# Side-chain replacements in an antibody Fv against CheX

The starting design was an antibody Fv modelled on the chemotaxis protein CheX from an unclassified Ammoniphilus. All structures and binding outcomes here were computed, with no affinity measured experimentally.

Target sequence: MDEKIAPIIEGTLESISTIIPLPVSFQSPTWFKAPVHQKELGVLVSLTGDLHIRFILDGKMDTLCKLGESMFGMQLDNQMLESFAGELGNMIVGNLSTYLAGRGYVIDITPPTVMVGETKLYGFDQAVSIPFEMETIGQLNMVIIIDKD

Starting design: VH: DVQLQESGPSLVKPSQTLSLTCSVTGDSNKIHNLSWIRKFPGNRLEYMGFVMGRFLTMYNPSLKSRISITRDTSKNQYYLDLNSVTTEDTATYYCANGGYSYWGQGTLVTVSA VL: DIVLTQSPATLSVTPGNSVSLSCRASQSIGDSVHWYQQKSHESPRLLIKYGNPRISGIPSRFSGSGSGTDFTLSINSVETEDFGMYFCQQVYHFAQTFGGGTKLEIK

A model of the two together, with the target as the first chain:
Amino acid sequence: MDEKIAPIIEGTLESISTIIPLPVSFQSPTWFKAPVHQKELGVLVSLTGDLHIRFILDGKMDTLCKLGESMFGMQLDNQMLESFAGELGNMIVGNLSTYLAGRGYVIDITPPTVMVGETKLYGFDQAVSIPFEMETIGQLNMVIIIDKD
Amino acid sequence: DVQLQESGPSLVKPSQTLSLTCSVTGDSNKIHNLSWIRKFPGNRLEYMGFVMGRFLTMYNPSLKSRISITRDTSKNQYYLDLNSVTTEDTATYYCANGGYSYWGQGTLVTVSA
Amino acid sequence: DIVLTQSPATLSVTPGNSVSLSCRASQSIGDSVHWYQQKSHESPRLLIKYGNPRISGIPSRFSGSGSGTDFTLSINSVETEDFGMYFCQQVYHFAQTFGGGTKLEIK
């Protein structure tokens, strides 16, 4: 097992708990092989530099809508929902990147890519899936793909 | 607990830019988006806009291109800039989190020659 | 813009009695309404939140009801600390709008 994955997983859990302003419960991380099957709405954000990691925040549109309504205090239309999802992914990975930079990594974060509709993502050997639950809101999934050099 | 506090000038001349700061203290890690709301004389409230994170901003169309809302994460501060003010911009200005559970105390800004 | 009309403009009540405050929207907004209390020289205080009617620290004597265009804030057994201004806010479409307010005062 690559020893660098554990602090990335731990940092990701802490970042999600920090960014999302409600209680979050995590399921155990699960390894899986390509493809990532994103069903409705997903956000791809990457770290580059000393680390090459892709993050995919995946979930139902209804769940993301409920979360956005909780955070903004208003109903979201589709365009606002897509912008919210992108910024949510950017905030989670951005917070994690700050944590990693404080530990001596020289890394950059890519702009978020919002994927609308059913999508399969290939181009990796293994990924980690971390489902998380927000009471009254629903479940989202964070996928972590560590790219080999 | 989270505390919000507005600061800035209490008097601004017409045609100038009104600039306010919202400082977040306490459990600031829980504030990721912030709204500005103002209350005119006569108790009329107006939602001005918000910022979330780095890239997501939305502004009331009534303020068009006069408004800018920004954030400095290193200082836990949010900023409101309102350009080309007139006496009709005289109001008490509030900052509030996105869920509206935390509000600043408000700051009265008078626009007068 | 979605216009919210609050009525009455002023409501006088003896402590211990119950009241209802009305907010009417110019179009259907589902149940997308927030309610605020604002006392003199204070900031607004969120009482009722769309989609989440129980807010920690808000007395249970406050309740919200309604959908579509007609919304009501109810205060059961009004207490002396309840006097002040009450505002409704639509949270259905950006930019959110507020009602003109109802002043609750002692009879």

Numbering is sequential along each chain, and binder residues are marked heavy-chain or light-chain. CDR-H2 lay across target Phe72, Met80, Phe84, Glu87 and Met91, while CDR-H1 reached target Thr18 and Ile19. CDR-H3 and CDR-L3 met the target's Gly73–Gln75 loop. Each trial was compared with the parent sequence, the best design up to that point.

## CDR-H3 and its neighboring loops

The first trial, heavy-chain G99R, replaced a glycine that grazed target Ser70 and Met71. Predicted affinity was much lower. The complex could not be modelled reliably, perhaps because a long, charged side chain fitted poorly where there had been none.

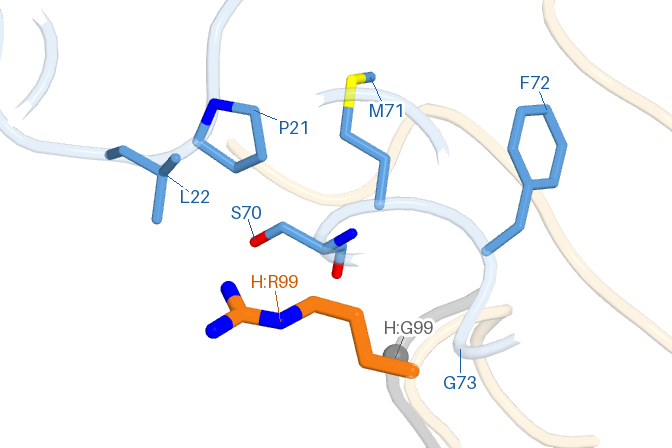
Heavy-chain G99R near target Pro21, Ser70 and Met71, with the old side chain gray, the new one orange and target residues blue. Only one of the repeated predictions is pictured each time, with dashes for its possible hydrogen bonds; the text follows the consensus of the predictions, so the two can differ.

Heavy-chain G99K + light-chain S32D changed the same glycine and a serine at the edge of target Gln75. This design was predicted to bind far worse. Its placement was also uncertain, and neither new charge could be singled out.

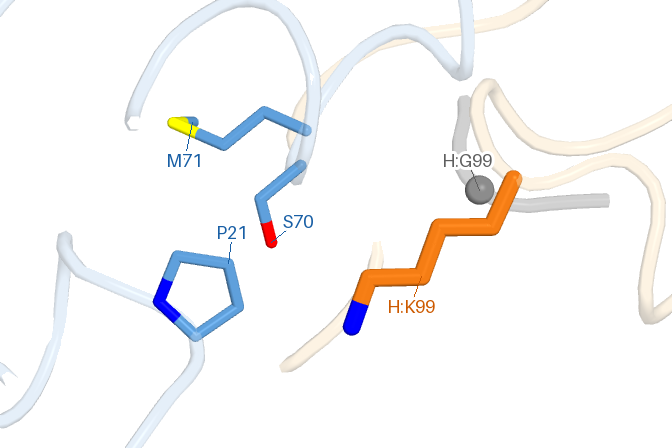
Heavy-chain G99K near target Pro21, Ser70 and Met71.

In light-chain Y50Q + V91Y, the original tyrosine brushed target Glu69, while the valine rested against target Gly73 and Met74 and shared a backbone hydrogen bond with Gln75. Predicted affinity fell sharply. Light-chain Tyr91 kept those contacts and added a hydrogen bond to target Glu69, but light-chain Gln50 made no lasting contact and light-chain Tyr92 left target Gln75. These shifts did not clearly explain so large a drop.

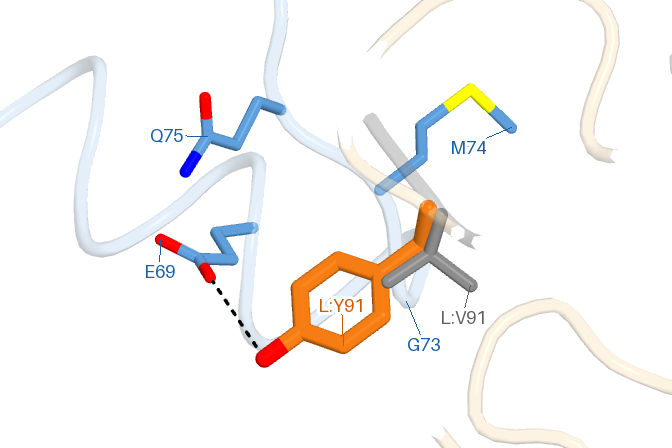
Light-chain V91Y with target Glu69, Gly73, Met74 and Gln75.

Heavy-chain H32L + Y100F removed a histidine hydrogen-bonded to the backbone of target Thr18 and Ile19, and a tyrosine lying on target Gly73. The pair was predicted to bind much worse. Leucine retained hydrophobic contact with target Ile19 and Met91 but could not supply those bonds, and phenylalanine only skimmed Gly73. Either loss may have mattered.

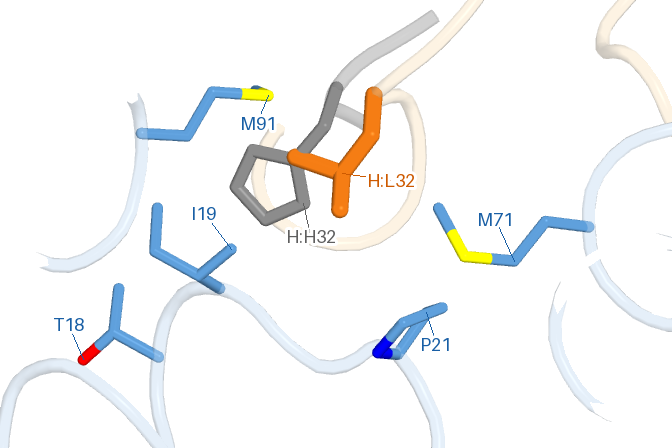
Heavy-chain H32L with target Thr18, Ile19 and Met91.

Heavy-chain M52H + light-chain V91T altered a methionine nestled against target Phe72, Phe84 and Met91, and the valine on the target loop. Predicted affinity was far lower, and no dependable pose emerged. Both replacements put polar groups against largely nonpolar surfaces, a plausible cost.

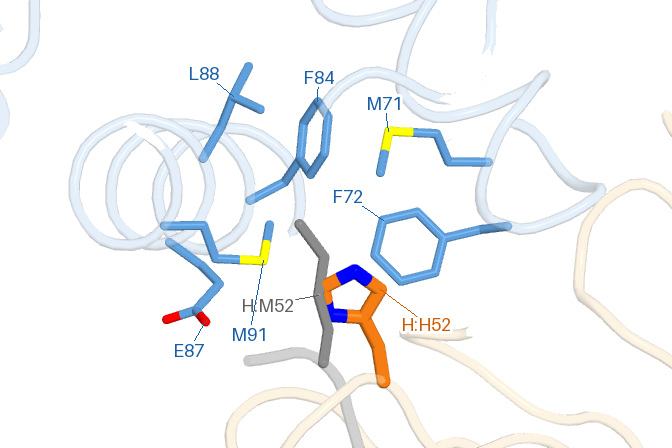
Heavy-chain M52H near target Phe72, Phe84 and Met91.

## CDR-L1 and the heavy-chain contacts

Light-chain S32Y replaced the serine that just reached target Gln75. Predicted affinity was much higher, and this became the parent sequence. The tyrosine lay against target Glu69 and Gln75 and hydrogen-bonded to both, while light-chain Tyr50 also engaged Glu69. A long ring with a polar tip apparently spanned a gap that serine could not.

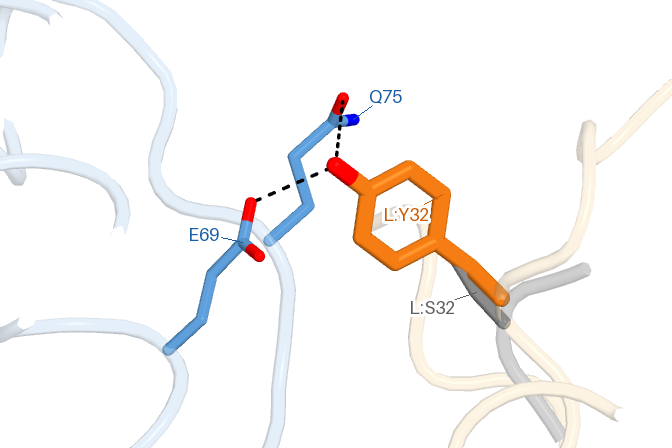
Light-chain S32Y with target Glu69 and Gln75.

Heavy-chain N33I + L56N changed an asparagine bonded to the backbone of target Met71 and a leucine against target Ser83 and Glu87. Predicted affinity was about the same, so the parent sequence stayed. Isoleucine traded the bond for packing against target Met71 and Phe72, and the new asparagine hydrogen-bonded to Glu87, possibly balancing losses nearby.

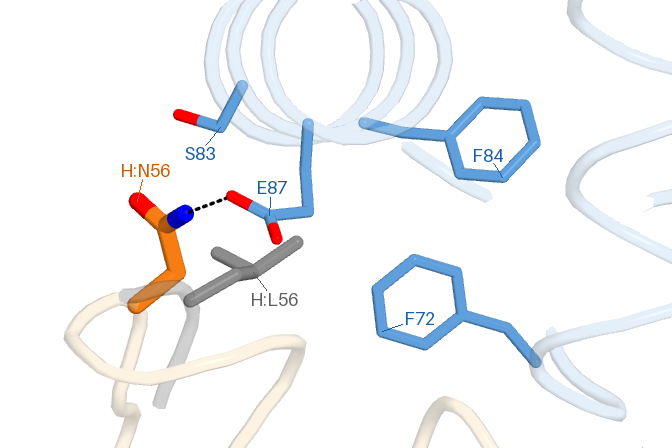
Heavy-chain L56N near target Ser83 and Glu87.

Heavy-chain G99R was then tried on the new parent sequence, where the glycine skirted target Ser70 through Gly73. It was predicted to bind worse. Arginine reached target Pro21 and hydrogen-bonded to Ser70, but light-chain Tyr50 lost its packing against target Glu69. Accommodating arginine may have cost more than its contacts returned.

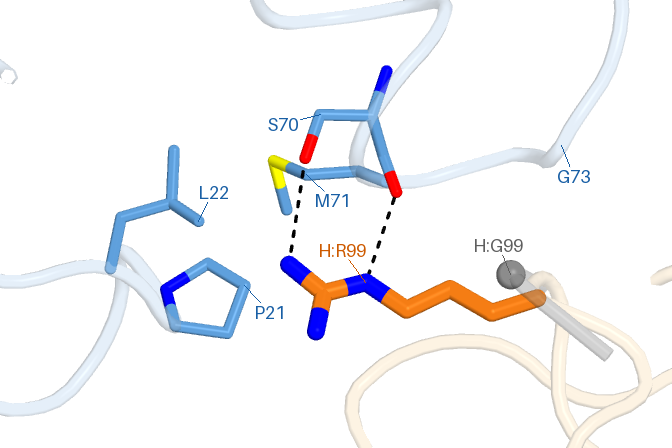
Heavy-chain G99R with target Pro21 and Ser70.

## CDR-L3 and the target loop

Light-chain Y92D replaced a tyrosine that lay against target Gln75 and bonded to it through its own backbone. Predicted affinity was essentially unchanged, and the replacement was not kept. Aspartate hydrogen-bonded to Gln75, suggesting that the ring was dispensable here.

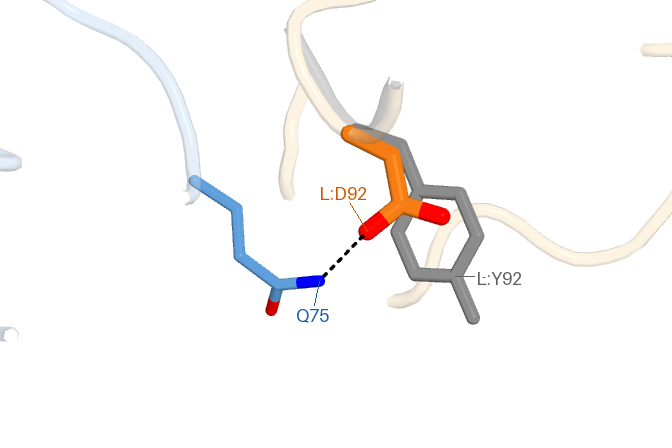
Light-chain Y92D with target Gln75.

Heavy-chain H32S + light-chain V91R changed the histidine bonded to target Thr18 and Ile19, and the valine against target Gly73 and Met74. A large drop in predicted affinity followed. Serine lost the histidine's bonds. Arginine bonded to the backbone of target Phe72 and Gly73, but heavy-chain Gly98 and light-chain His34 lost their bonds to Gly73, suggesting competition for that backbone.

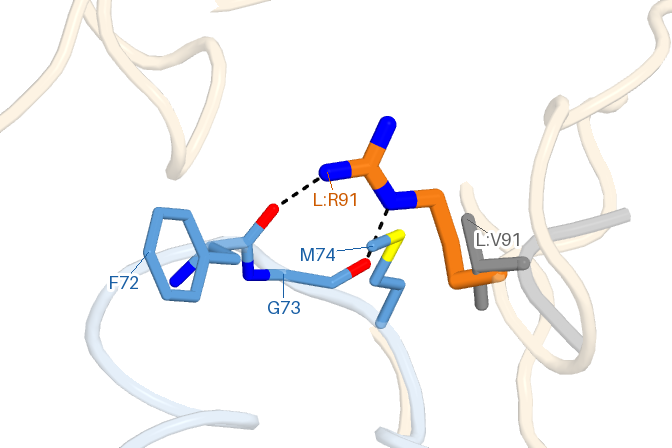
Light-chain V91R with target Phe72, Gly73 and Met74.

Light-chain F94G removed a ring resting on target Met74. The design was predicted to bind worse. Glycine scarcely reached Met74, and although heavy-chain Phe50 and Met58 gained contact with it, they apparently could not replace the ring's hydrophobic cover.

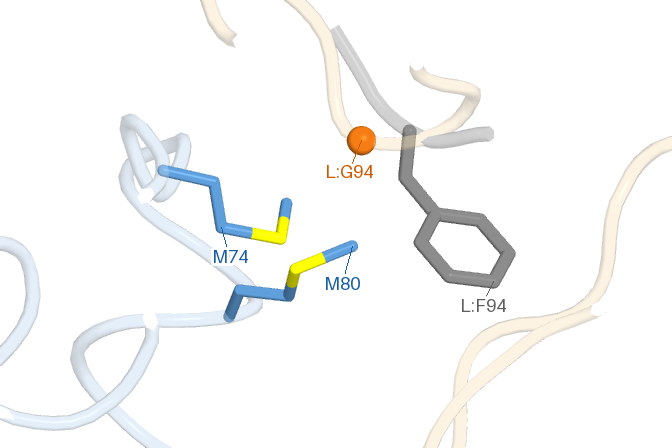
Light-chain F94G near target Met74 and Met80.

## CDR-H2 and the target helices

In heavy-chain M52F + L56F, the methionine had touched target Phe72, Phe84, Glu87 and Met91, and the leucine Ser83 and Glu87. Predicted affinity was higher, and both replacements entered the parent sequence. Heavy-chain Phe52 added target Met71, while heavy-chain Phe56 added target Phe72, Met80 and Phe84. The rings probably covered this hydrophobic patch more fully, though their separate contributions were unknown.

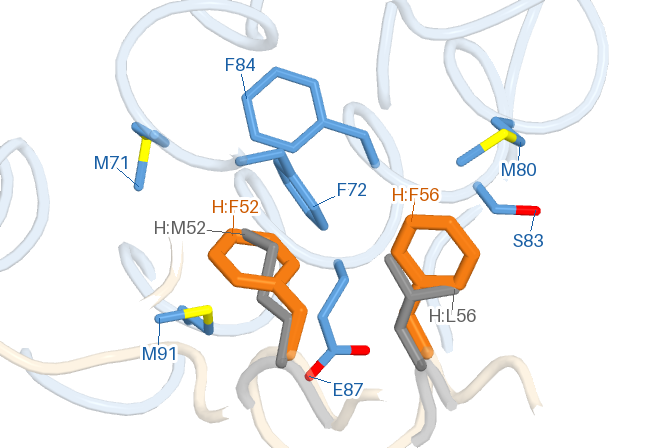
Heavy-chain M52F + L56F with target Met71, Phe72, Met80, Phe84 and Met91.

Heavy-chain F55Y + light-chain V91R altered a phenylalanine against target Glu87 and the valine on target Gly73 and Met74. This pair was predicted to bind far worse. Tyrosine stayed against Glu87 but lost a backbone hydrogen bond to it. Arginine gave up Met74 and the backbone bond to target Gln75, which may have loosened the hold on the loop.

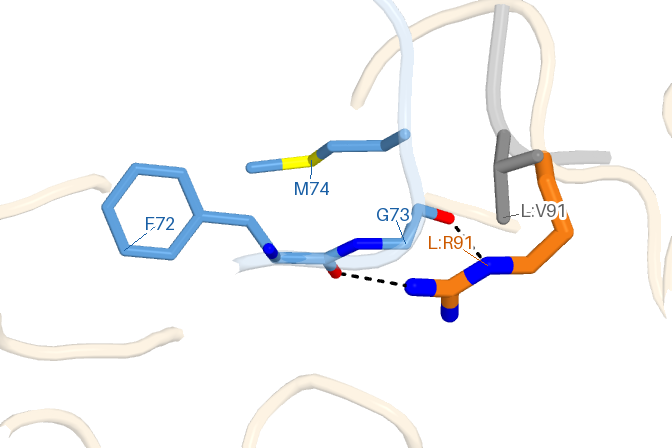
Light-chain V91R with target Phe72, Gly73 and Met74.

## Contacts around target Gly73

Heavy-chain G99R + light-chain V91R replaced the glycine bordering target Met71 through Gly73 and the valine against Gly73 and Met74. Predicted affinity was much lower. The heavy-chain arginine bonded to the backbone of target Pro21, but the light-chain arginine only grazed Gly73. CDR-H1 lost bonds to target Ile19 and Met71, consistent with a shifted pose.

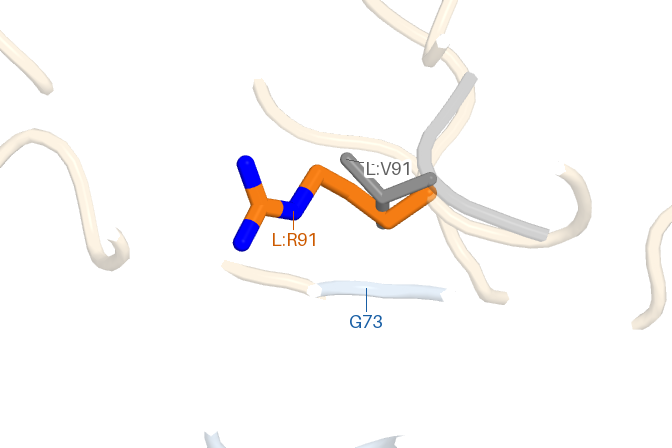
Light-chain V91R near target Gly73, with the old binder superimposed on the new pose.

Light-chain V91I + Y92D changed adjacent residues that both bonded to target Gln75 through their backbones. Predicted affinity declined. Isoleucine kept its bond but left target Gly73, aspartate hardly met Gln75, and light-chain Tyr32 lost its bond to Gln75. Y92D alone had been neutral in an earlier parent sequence, which tentatively pointed to isoleucine or the combination.

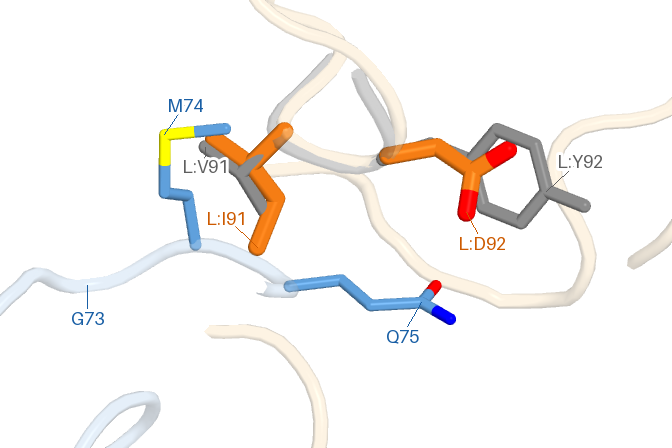
Light-chain V91I + Y92D with target Gly73, Met74 and Gln75.

Light-chain V91R alone replaced the valine that held target Gly73, Met74 and Gln75. It was predicted to bind much worse. Arginine kept only Gly73, and CDR-H1 again lost bonds to target Ile19 and Met71. This replacement could thus account for much of the loss in pairs containing it, probably because the site suited a compact, nonpolar side chain.

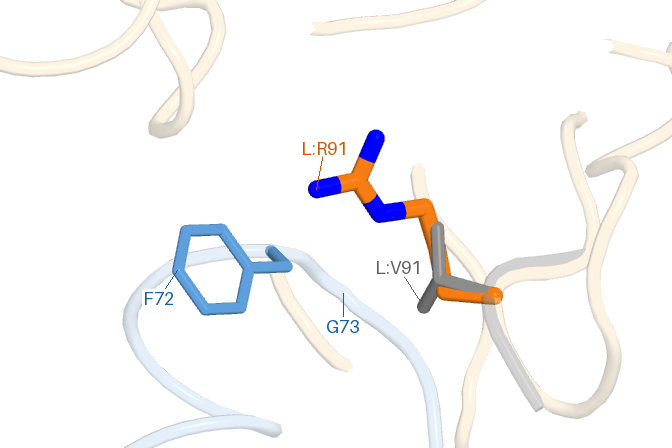
Light-chain V91R near target Phe72 and Gly73, with the old binder superimposed on the new pose.

Heavy-chain F56Y + Y100I altered the phenylalanine on the hydrophobic patch and the tyrosine on target Gly73. Predicted affinity held roughly level, and the parent sequence was retained. Heavy-chain Tyr56 kept most contacts but lost target Met80, while isoleucine made no persistent contact. A new backbone bond between heavy-chain Gly99 and target Met71 may have compensated.

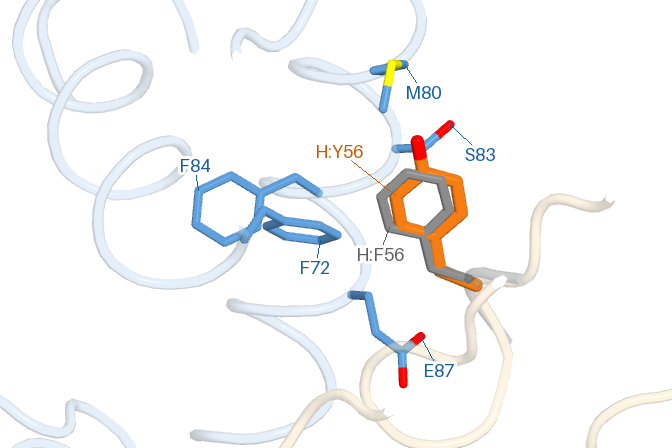
Heavy-chain F56Y with target Phe72, Met80, Phe84 and Glu87.

## The resulting interface

The best design carried light-chain S32Y and heavy-chain M52F + L56F. It was predicted to bind far better than the starting design, with a confidently modelled interface.

Final design: VH: DVQLQESGPSLVKPSQTLSLTCSVTGDSNKIHNLSWIRKFPGNRLEYMGFVFGRFFTMYNPSLKSRISITRDTSKNQYYLDLNSVTTEDTATYYCANGGYSYWGQGTLVTVSA VL: DIVLTQSPATLSVTPGNSVSLSCRASQSIGDYVHWYQQKSHESPRLLIKYGNPRISGIPSRFSGSGSGTDFTLSINSVETEDFGMYFCQQVYHFAQTFGGGTKLEIK

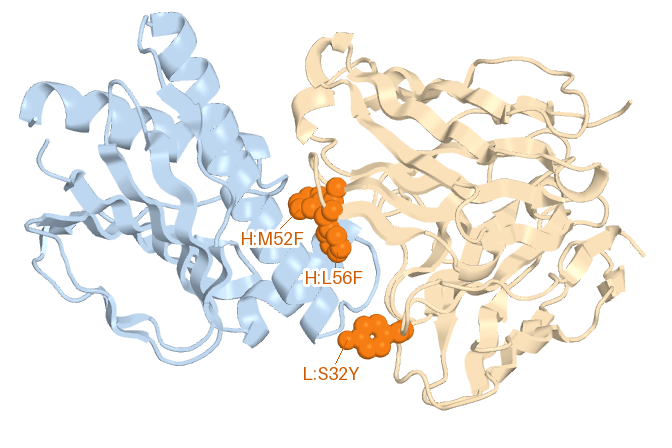
The final complex, with the target pale blue, the binder pale orange and side chains differing from the start as orange spheres.

The predictions favored tyrosine at light-chain 32, bridging target Glu69 and Gln75, and aromatic rings at heavy-chain 52 and 56, covering the patch around target Phe72 and Phe84. Along the target's Gly73–Gln75 loop, they favored compact valine at light-chain 91 and hydrophobic cover for Met74 from light-chain Phe94. Histidine at heavy-chain 32 also appeared worth keeping for its bonds to the target backbone, although it was never replaced alone. Light-chain 92 and heavy-chain 33 and 100 tolerated change in some settings.

The predictions argued against long, positively charged side chains at heavy-chain 99 and light-chain 91, and against stripping the ring from light-chain 94. New hydrogen bonds were no assurance of higher predicted affinity when existing contacts with the target loop were lost.